# Mutating a minibinder against SarZ

The target is the HTH-type transcriptional regulator SarZ from Pseudomonadota.

Target sequence: MTKFNNLLLNNQLCFALYAATNSVIRYYRIYLNEIGITYTQYLVLLVLWEQESTNVNKIAKTLQLDSPTVTPIIQKLEKMNLVKRERSKSDERIVIVSLTKNGIDLEHQVAAIQDKVACKTQLNTKDFDELKETLNNLTKTMSEKEQDKENLLSQK

Starting binder: SDIDEEVERLLEELIEALENGDIIKAFKLRFKILAVLENNGASDEEIDRQMDFMQEIFERIFKSQQ

Backbone model:
């Protein structure tokens, strides 16, 4: 498609990304189930391992989910004694979500799972990192208004 | 039955998003459906079936637009 810059090409790429994401999630679920964690619980824990503590709205924003979707996940993690919820000392209207000792200790087991999933991709570290960078650059390039603005001006 | 109704509603929203070309919304709805299924104790087989079903719908709609 040397002259092709239309929606059809984007649909083909979007399906490939959709399918690849499903495959990666399936392998994560296989290994995460061995330690009793769901994939969406794993996503919440990833945010907490980076931030140590935060609130429901920030977790939801980071994961691009809404708070009604994230709250039940946090409730399950609290019942599992991996996270705890408590009011902020500085503003009692804010509910802080933080890791328990069990939640902190779980990170090492999940790091091992990441290695297992990477092995299943059959990509070496270099190819895996290049793919991630390519996808990140694609997102950045296609969302930048400068490129869209130049295309619109050139068509007028 | 509550979970089945919520999942069915979200699937209808996902199909509509795909038909309208709102791919970003479809990706977000997939994660929301996965979260609902996992949080309500759905079996691995049920989750796999739903994830495969959403992918099949995506493929069908994408091919019908070609």

Every structure and binding outcome here is a prediction from a modeled interface, not a measurement.

## 1. Binder positions 24, 59 and 62

Mutating isoleucine 24 to lysine, glutamate 59 to lysine and phenylalanine 62 to leucine is predicted to stabilize the complex. Lys24 gains a salt bridge to target Glu146, Lys59 keeps contact with target Phe15, and Leu62 trades target Gln12 for Phe15, a plausible hydrophobic match. Their contributions are not separated, and all three enter the working design.

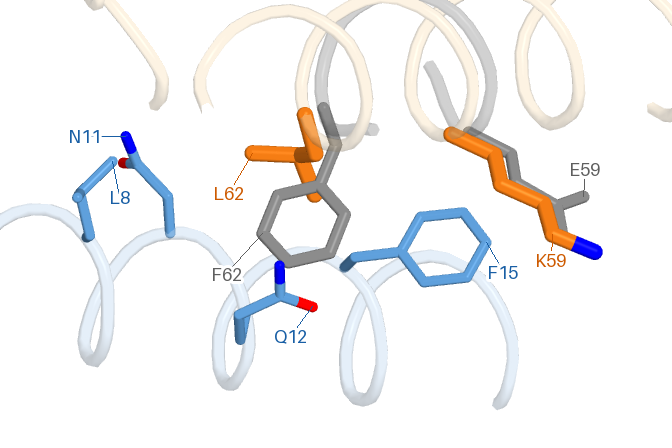
Phenylalanine 62 to leucine and glutamate 59 to lysine near target Phe15, with old side chains gray, new ones orange and target residues blue. Dashes in these pictures mark polar contacts in a single prediction; the text counts only contacts that most of the models share.

## 2. Binder positions 30 and 39

With arginine 30 to glutamine and asparagine 39 to proline, the mutant ranks far below the working design. It cannot be placed reliably on the target. Arg30 had hydrogen-bonded to target Asn22 and the Tyr18 backbone; glutamine may fall short, and proline may distort the second helix.

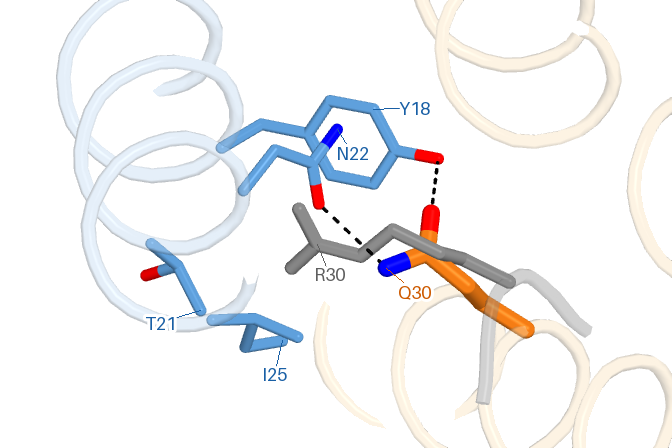
Arginine 30 to glutamine near target Tyr18, Thr21 and Asn22.

## 3. Binder positions 27, 44 and 62

Phenylalanine 27 to serine, aspartate 44 to asparagine and leucine 62 to phenylalanine send computed binding sharply down. Ser27 loses target Leu17 and Tyr18, Asn44 keeps a hydrogen bond but no salt bridge to target Arg29, and Phe62 leaves target Phe15. Both packing and charge pairing may suffer.

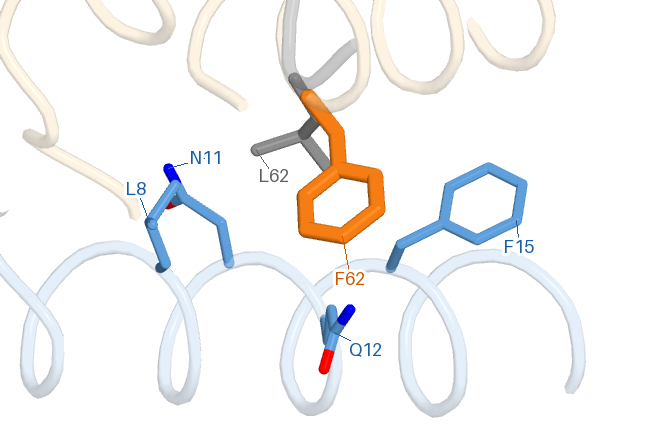
Leucine 62 to phenylalanine near target Asn11, Gln12 and Phe15.

## 4. Binder positions 24 and 62

The mutant with lysine 24 to isoleucine and leucine 62 to glutamate underperforms in silico. The bridge to target Glu146 disappears, and Glu62 exchanges target Phe15 for a hydrogen bond to the Gln12 backbone, perhaps poor compensation for nonpolar contact.

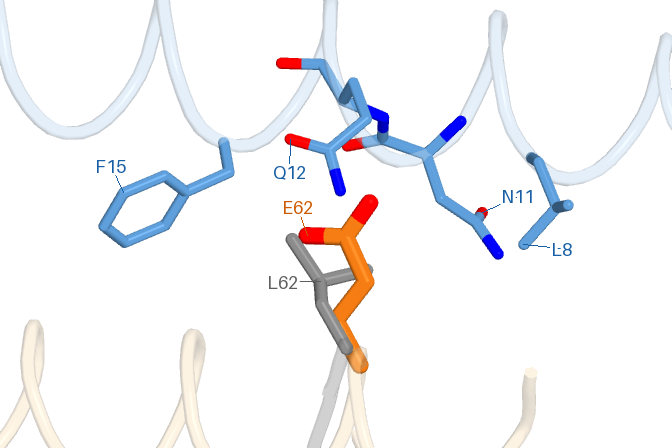
Leucine 62 to glutamate near target Gln12 and Phe15.

## 5. Binder positions 24 and 28

Lysine 24 to isoleucine with lysine 28 to arginine is predicted to be harmless, ranking about level. Arg28 adds a hydrogen bond to target Gln64, while Ile24 loses target Glu146. Either both matter little or they cancel. The working design stays.

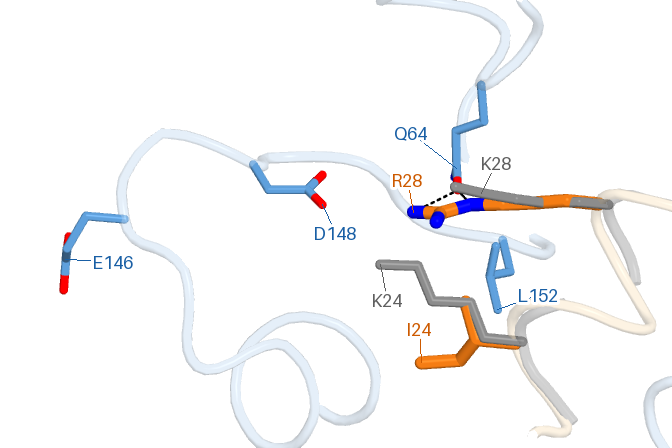
Lysine 28 to arginine and lysine 24 to isoleucine, with target Gln64 and Glu146.

## 6. Binder positions 14 and 58

Changing leucine 14 to isoleucine and phenylalanine 58 to leucine lowers computed binding. Ile14 loses a marginal contact with target Tyr18, while Leu58 still meets target Cys14, Phe15 and Tyr18. The contacts offer no clear explanation.

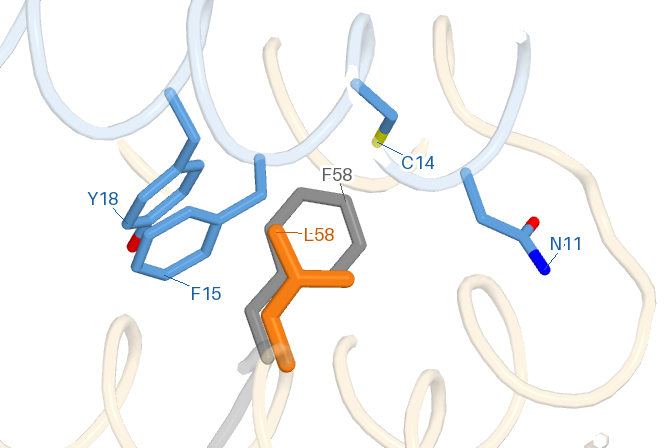
Phenylalanine 58 to leucine near target Cys14, Phe15 and Tyr18.

## 7. Binder positions 27, 31 and 38

Together, phenylalanine 27 to tryptophan, phenylalanine 31 to tyrosine and glutamate 38 to isoleucine are predicted to be very harmful. No trustworthy placement emerges. Isoleucine cannot reproduce Glu38's hydrogen bonds to target Thr38, Tyr39 and Thr40, and the larger aromatics may crowd the interface.

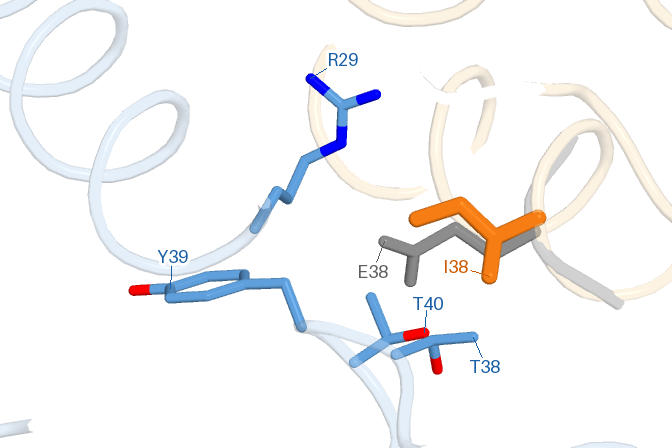
Glutamate 38 to isoleucine, overlaid on the earlier design's pose, near target Thr38, Tyr39 and Thr40.

## 8. Binder positions 38 and 55

Glutamate 38 to asparagine plus glutamine 55 to leucine ranks much lower. The shorter Asn38 hydrogen-bonds to target Thr40 but loses the bonds to Thr38 and the target backbone. Leu55 preserves its packing but drops the bond to target Asn22.

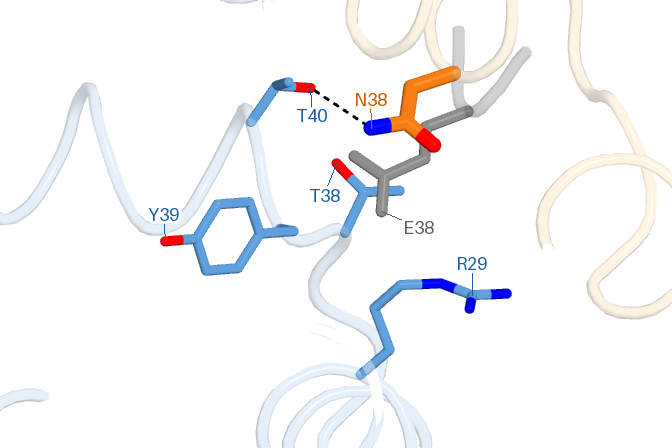
Glutamate 38 to asparagine near target Thr38, Tyr39 and Thr40.

## 9. Binder positions 34, 38 and 58

Combining leucine 34 to tyrosine, glutamate 38 to glutamine and phenylalanine 58 to alanine is predicted to destabilize the complex greatly. Tyr34 keeps the same partners, but Gln38 loses target Tyr39. Ala58 no longer reaches target Cys14, Phe15 or Tyr18, probably leaving a hydrophobic patch uncovered.

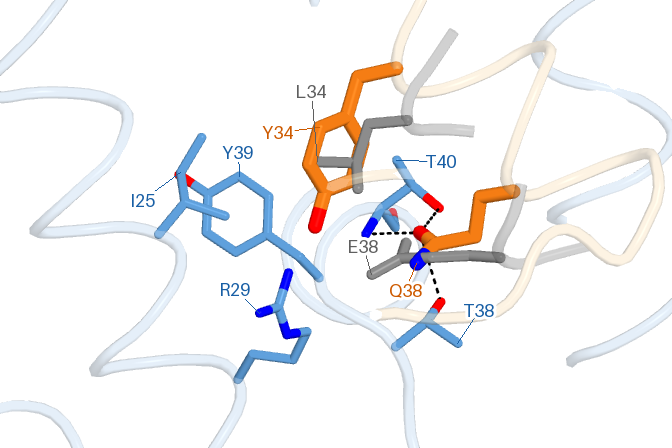
Glutamate 38 to glutamine and leucine 34 to tyrosine near target Ile25, Tyr39 and Thr40.

## 10. Binder positions 27, 28 and 34

After phenylalanine 27 to leucine, lysine 28 to leucine and leucine 34 to isoleucine, computed binding falls steeply. Leu28 retains target Gln64, but Leu27 loses target Leu17, and Ile34 withdraws from target Ile25 and Tyr39, only grazing Thr40. Shape seems to matter as well as hydrophobicity.

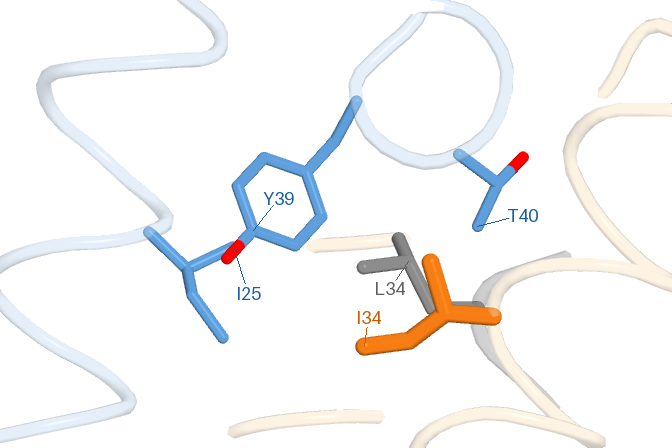
Leucine 34 to isoleucine near target Ile25, Tyr39 and Thr40.

## 11. Binder positions 39 and 59

Asparagine 39 to aspartate with lysine 59 to isoleucine underperforms badly in silico. Asp39 loses target Pro72 but keeps its backbone bond to target Lys76, and Ile59 still touches target Phe15. These small shifts do not explain so large a drop.

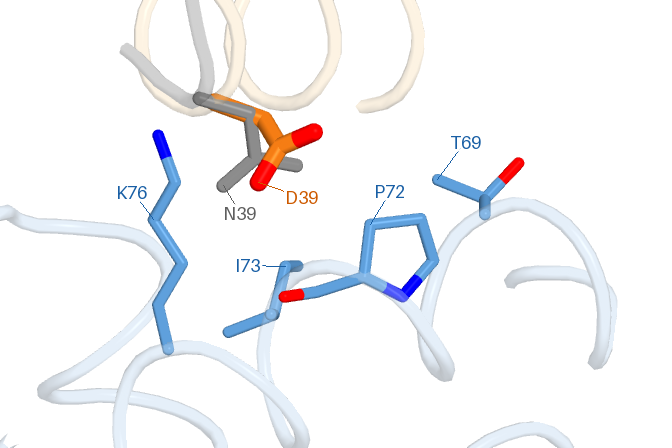
Asparagine 39 to aspartate near target Pro72 and Lys76.

## 12. Binder positions 30 and 35

Mutating arginine 30 to aspartate and alanine 35 to arginine is predicted to be strongly harmful. Asp30 still contacts target Tyr18 but loses its backbone, along with Thr21 and Asn22. Position 35 leaves target Thr40 for Pro68, Thr69, Pro72 and Ile73, and its new bulk may displace the helix.

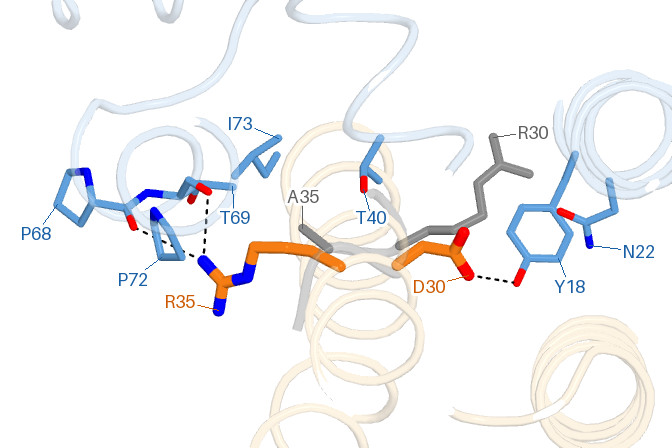
Alanine 35 to arginine and arginine 30 to aspartate, with target Tyr18, Thr69 and Pro72.

## 13. Binder positions 31, 55 and 58

A mutant carrying phenylalanine 31 to serine, glutamine 55 to tryptophan and phenylalanine 58 to leucine ranks far lower. Position 31 remains loosely engaged, Trp55 retains only target Ala19, and Leu58 shifts off target Cys14. Tryptophan may be too large here.

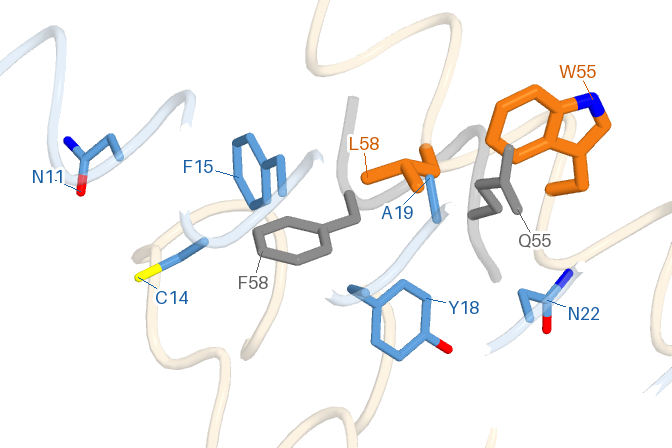
Phenylalanine 58 to leucine and glutamine 55 to tryptophan near target Phe15, Tyr18 and Ala19.

## 14. Binder positions 32 and 34

Lysine 32 to aspartate and leucine 34 to phenylalanine are predicted to destabilize the complex severely. The salt bridge to target Asp66 vanishes, and like charges may now repel. Phe34 adds target Arg29, but binder Ala35 loses target Thr40, possibly through crowding.

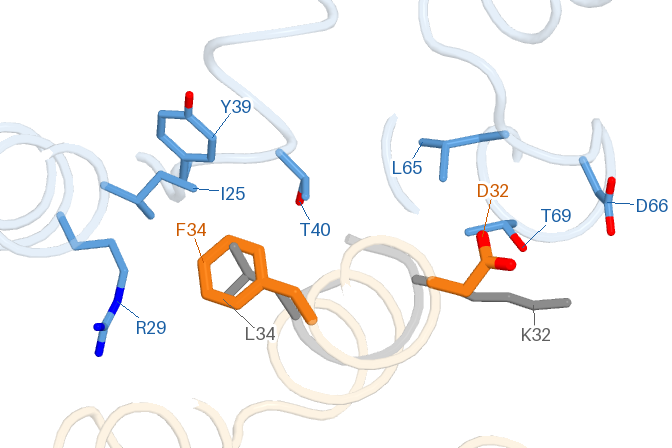
Leucine 34 to phenylalanine and lysine 32 to aspartate, with target Arg29, Thr40 and Asp66.

## 15. Binder positions 31 and 55

With phenylalanine 31 to leucine and glutamine 55 to leucine, computed binding goes up. Where Phe31 only skimmed the surface, Leu31 settles against target Leu43 and Leu65. Leu55 gives up the bond to target Asn22 but plausibly suits the largely nonpolar Phe15, Tyr18 and Ala19. Both join the working design. Since mutant 8 also carries Leu55, suspicion there shifts toward its Asn38.

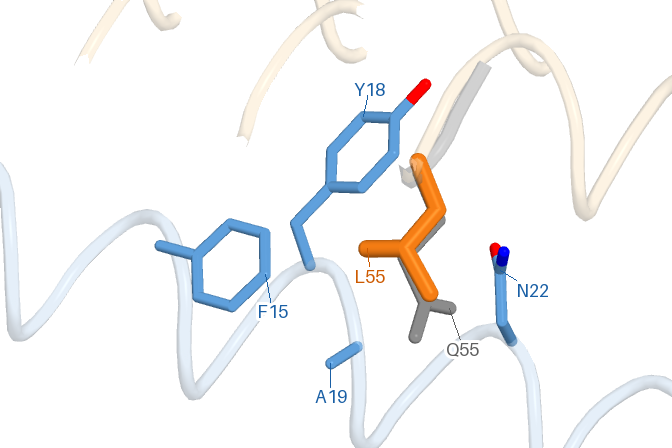
Glutamine 55 to leucine near target Phe15, Tyr18, Ala19 and Asn22.

## 16. Binder positions 32 and 62

Lysine 32 to arginine plus leucine 62 to asparagine ranks below the updated working design. Arg32 keeps the bridge to target Asp66 and adds a hydrogen bond to target Thr69. Asn62 loses target Phe15, again suggesting that polar side chains fit poorly here.

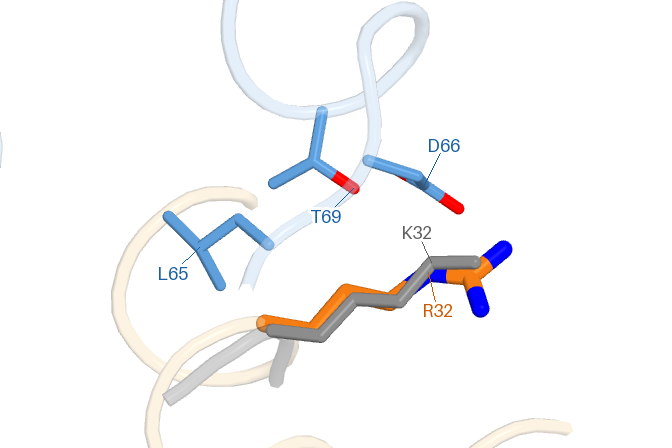
Lysine 32 to arginine near target Asp66 and Thr69.

## 17. Binder positions 30, 47 and 62

Arginine 30 to serine, isoleucine 47 to leucine and leucine 62 to phenylalanine are jointly predicted to be harmful. Ser30 forfeits hydrogen bonds to target Tyr18, Thr21 and Asn22, a plausible cost. Leu47 keeps target Arg29, while Phe62 gains target Cys14 as binder Phe58 loses it.

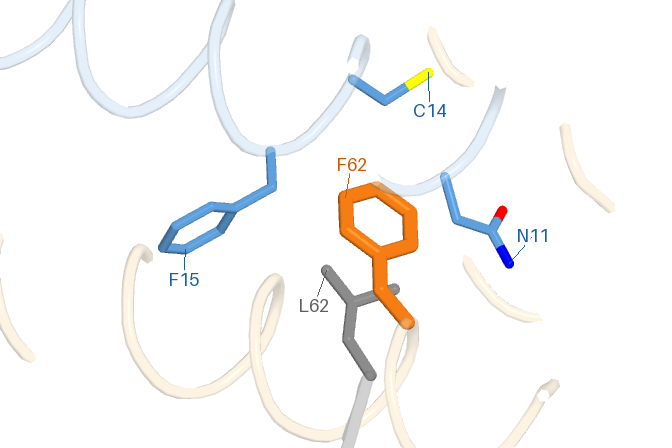
Leucine 62 to phenylalanine near target Asn11, Cys14 and Phe15.

## 18. Binder positions 26 and 28

The mutant with alanine 26 to valine and lysine 28 to arginine outperforms the working design in silico. Val26 rests against target Tyr18, which alanine scarcely reached, and Arg28 stays on target Gln64. Valine may fill a gap, though its effect is not isolated. Both mutations are kept.

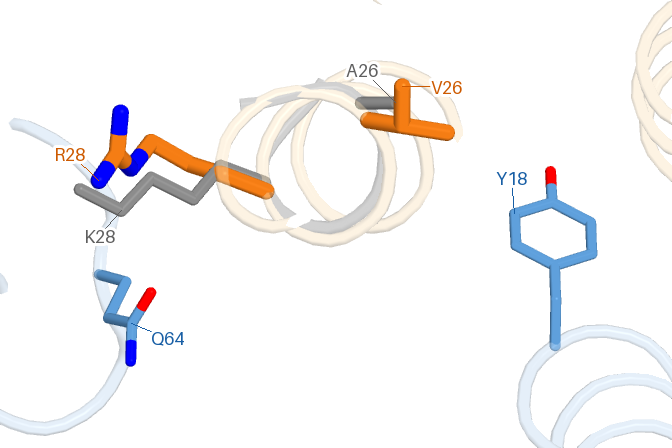
Lysine 28 to arginine and alanine 26 to valine, with target Gln64 and Tyr18.

## What SarZ wants from a binder

Mutant 18, which also inherits the mutations of mutants 1 and 15, is the best overall. It ranks far above the start and has a confidently predicted interface.

Final binder: SDIDEEVERLLEELIEALENGDIKKVFRLRLKILAVLENNGASDEEIDRQMDFMLEIFKRILKSQQ

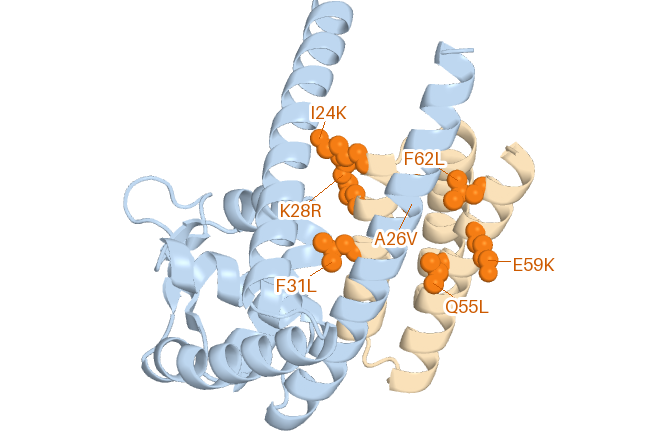
The final complex, with the target pale blue, the binder pale orange and side chains that differ from the start as orange spheres.

Because mutations were tried in groups, preferences at single positions are inferences. The predictions favor nonpolar cover for the target helix from Cys14 to Ala19: phenylalanines at binder positions 27 and 58, valine at 26, and leucines at 55 and 62. Leucine also suits position 31, against target Leu43 and Leu65, and position 34, against target Tyr39 and Thr40.

They also favor long polar side chains: binder Arg30 for target Tyr18, Thr21 and Asn22, and binder Glu38 for target Thr38 through Thr40. A positive charge at binder position 32 complements target Asp66, while binder Asp44, Asp48 and Asp52 pair with target Arg26 and Arg29.

In the binder, the predictions argue against shortening residue 30, replacing Glu38, shrinking the aromatics at 27 and 58, reversing the charge at 32, placing very bulky residues at 34, 35 or 55, or making 62 polar.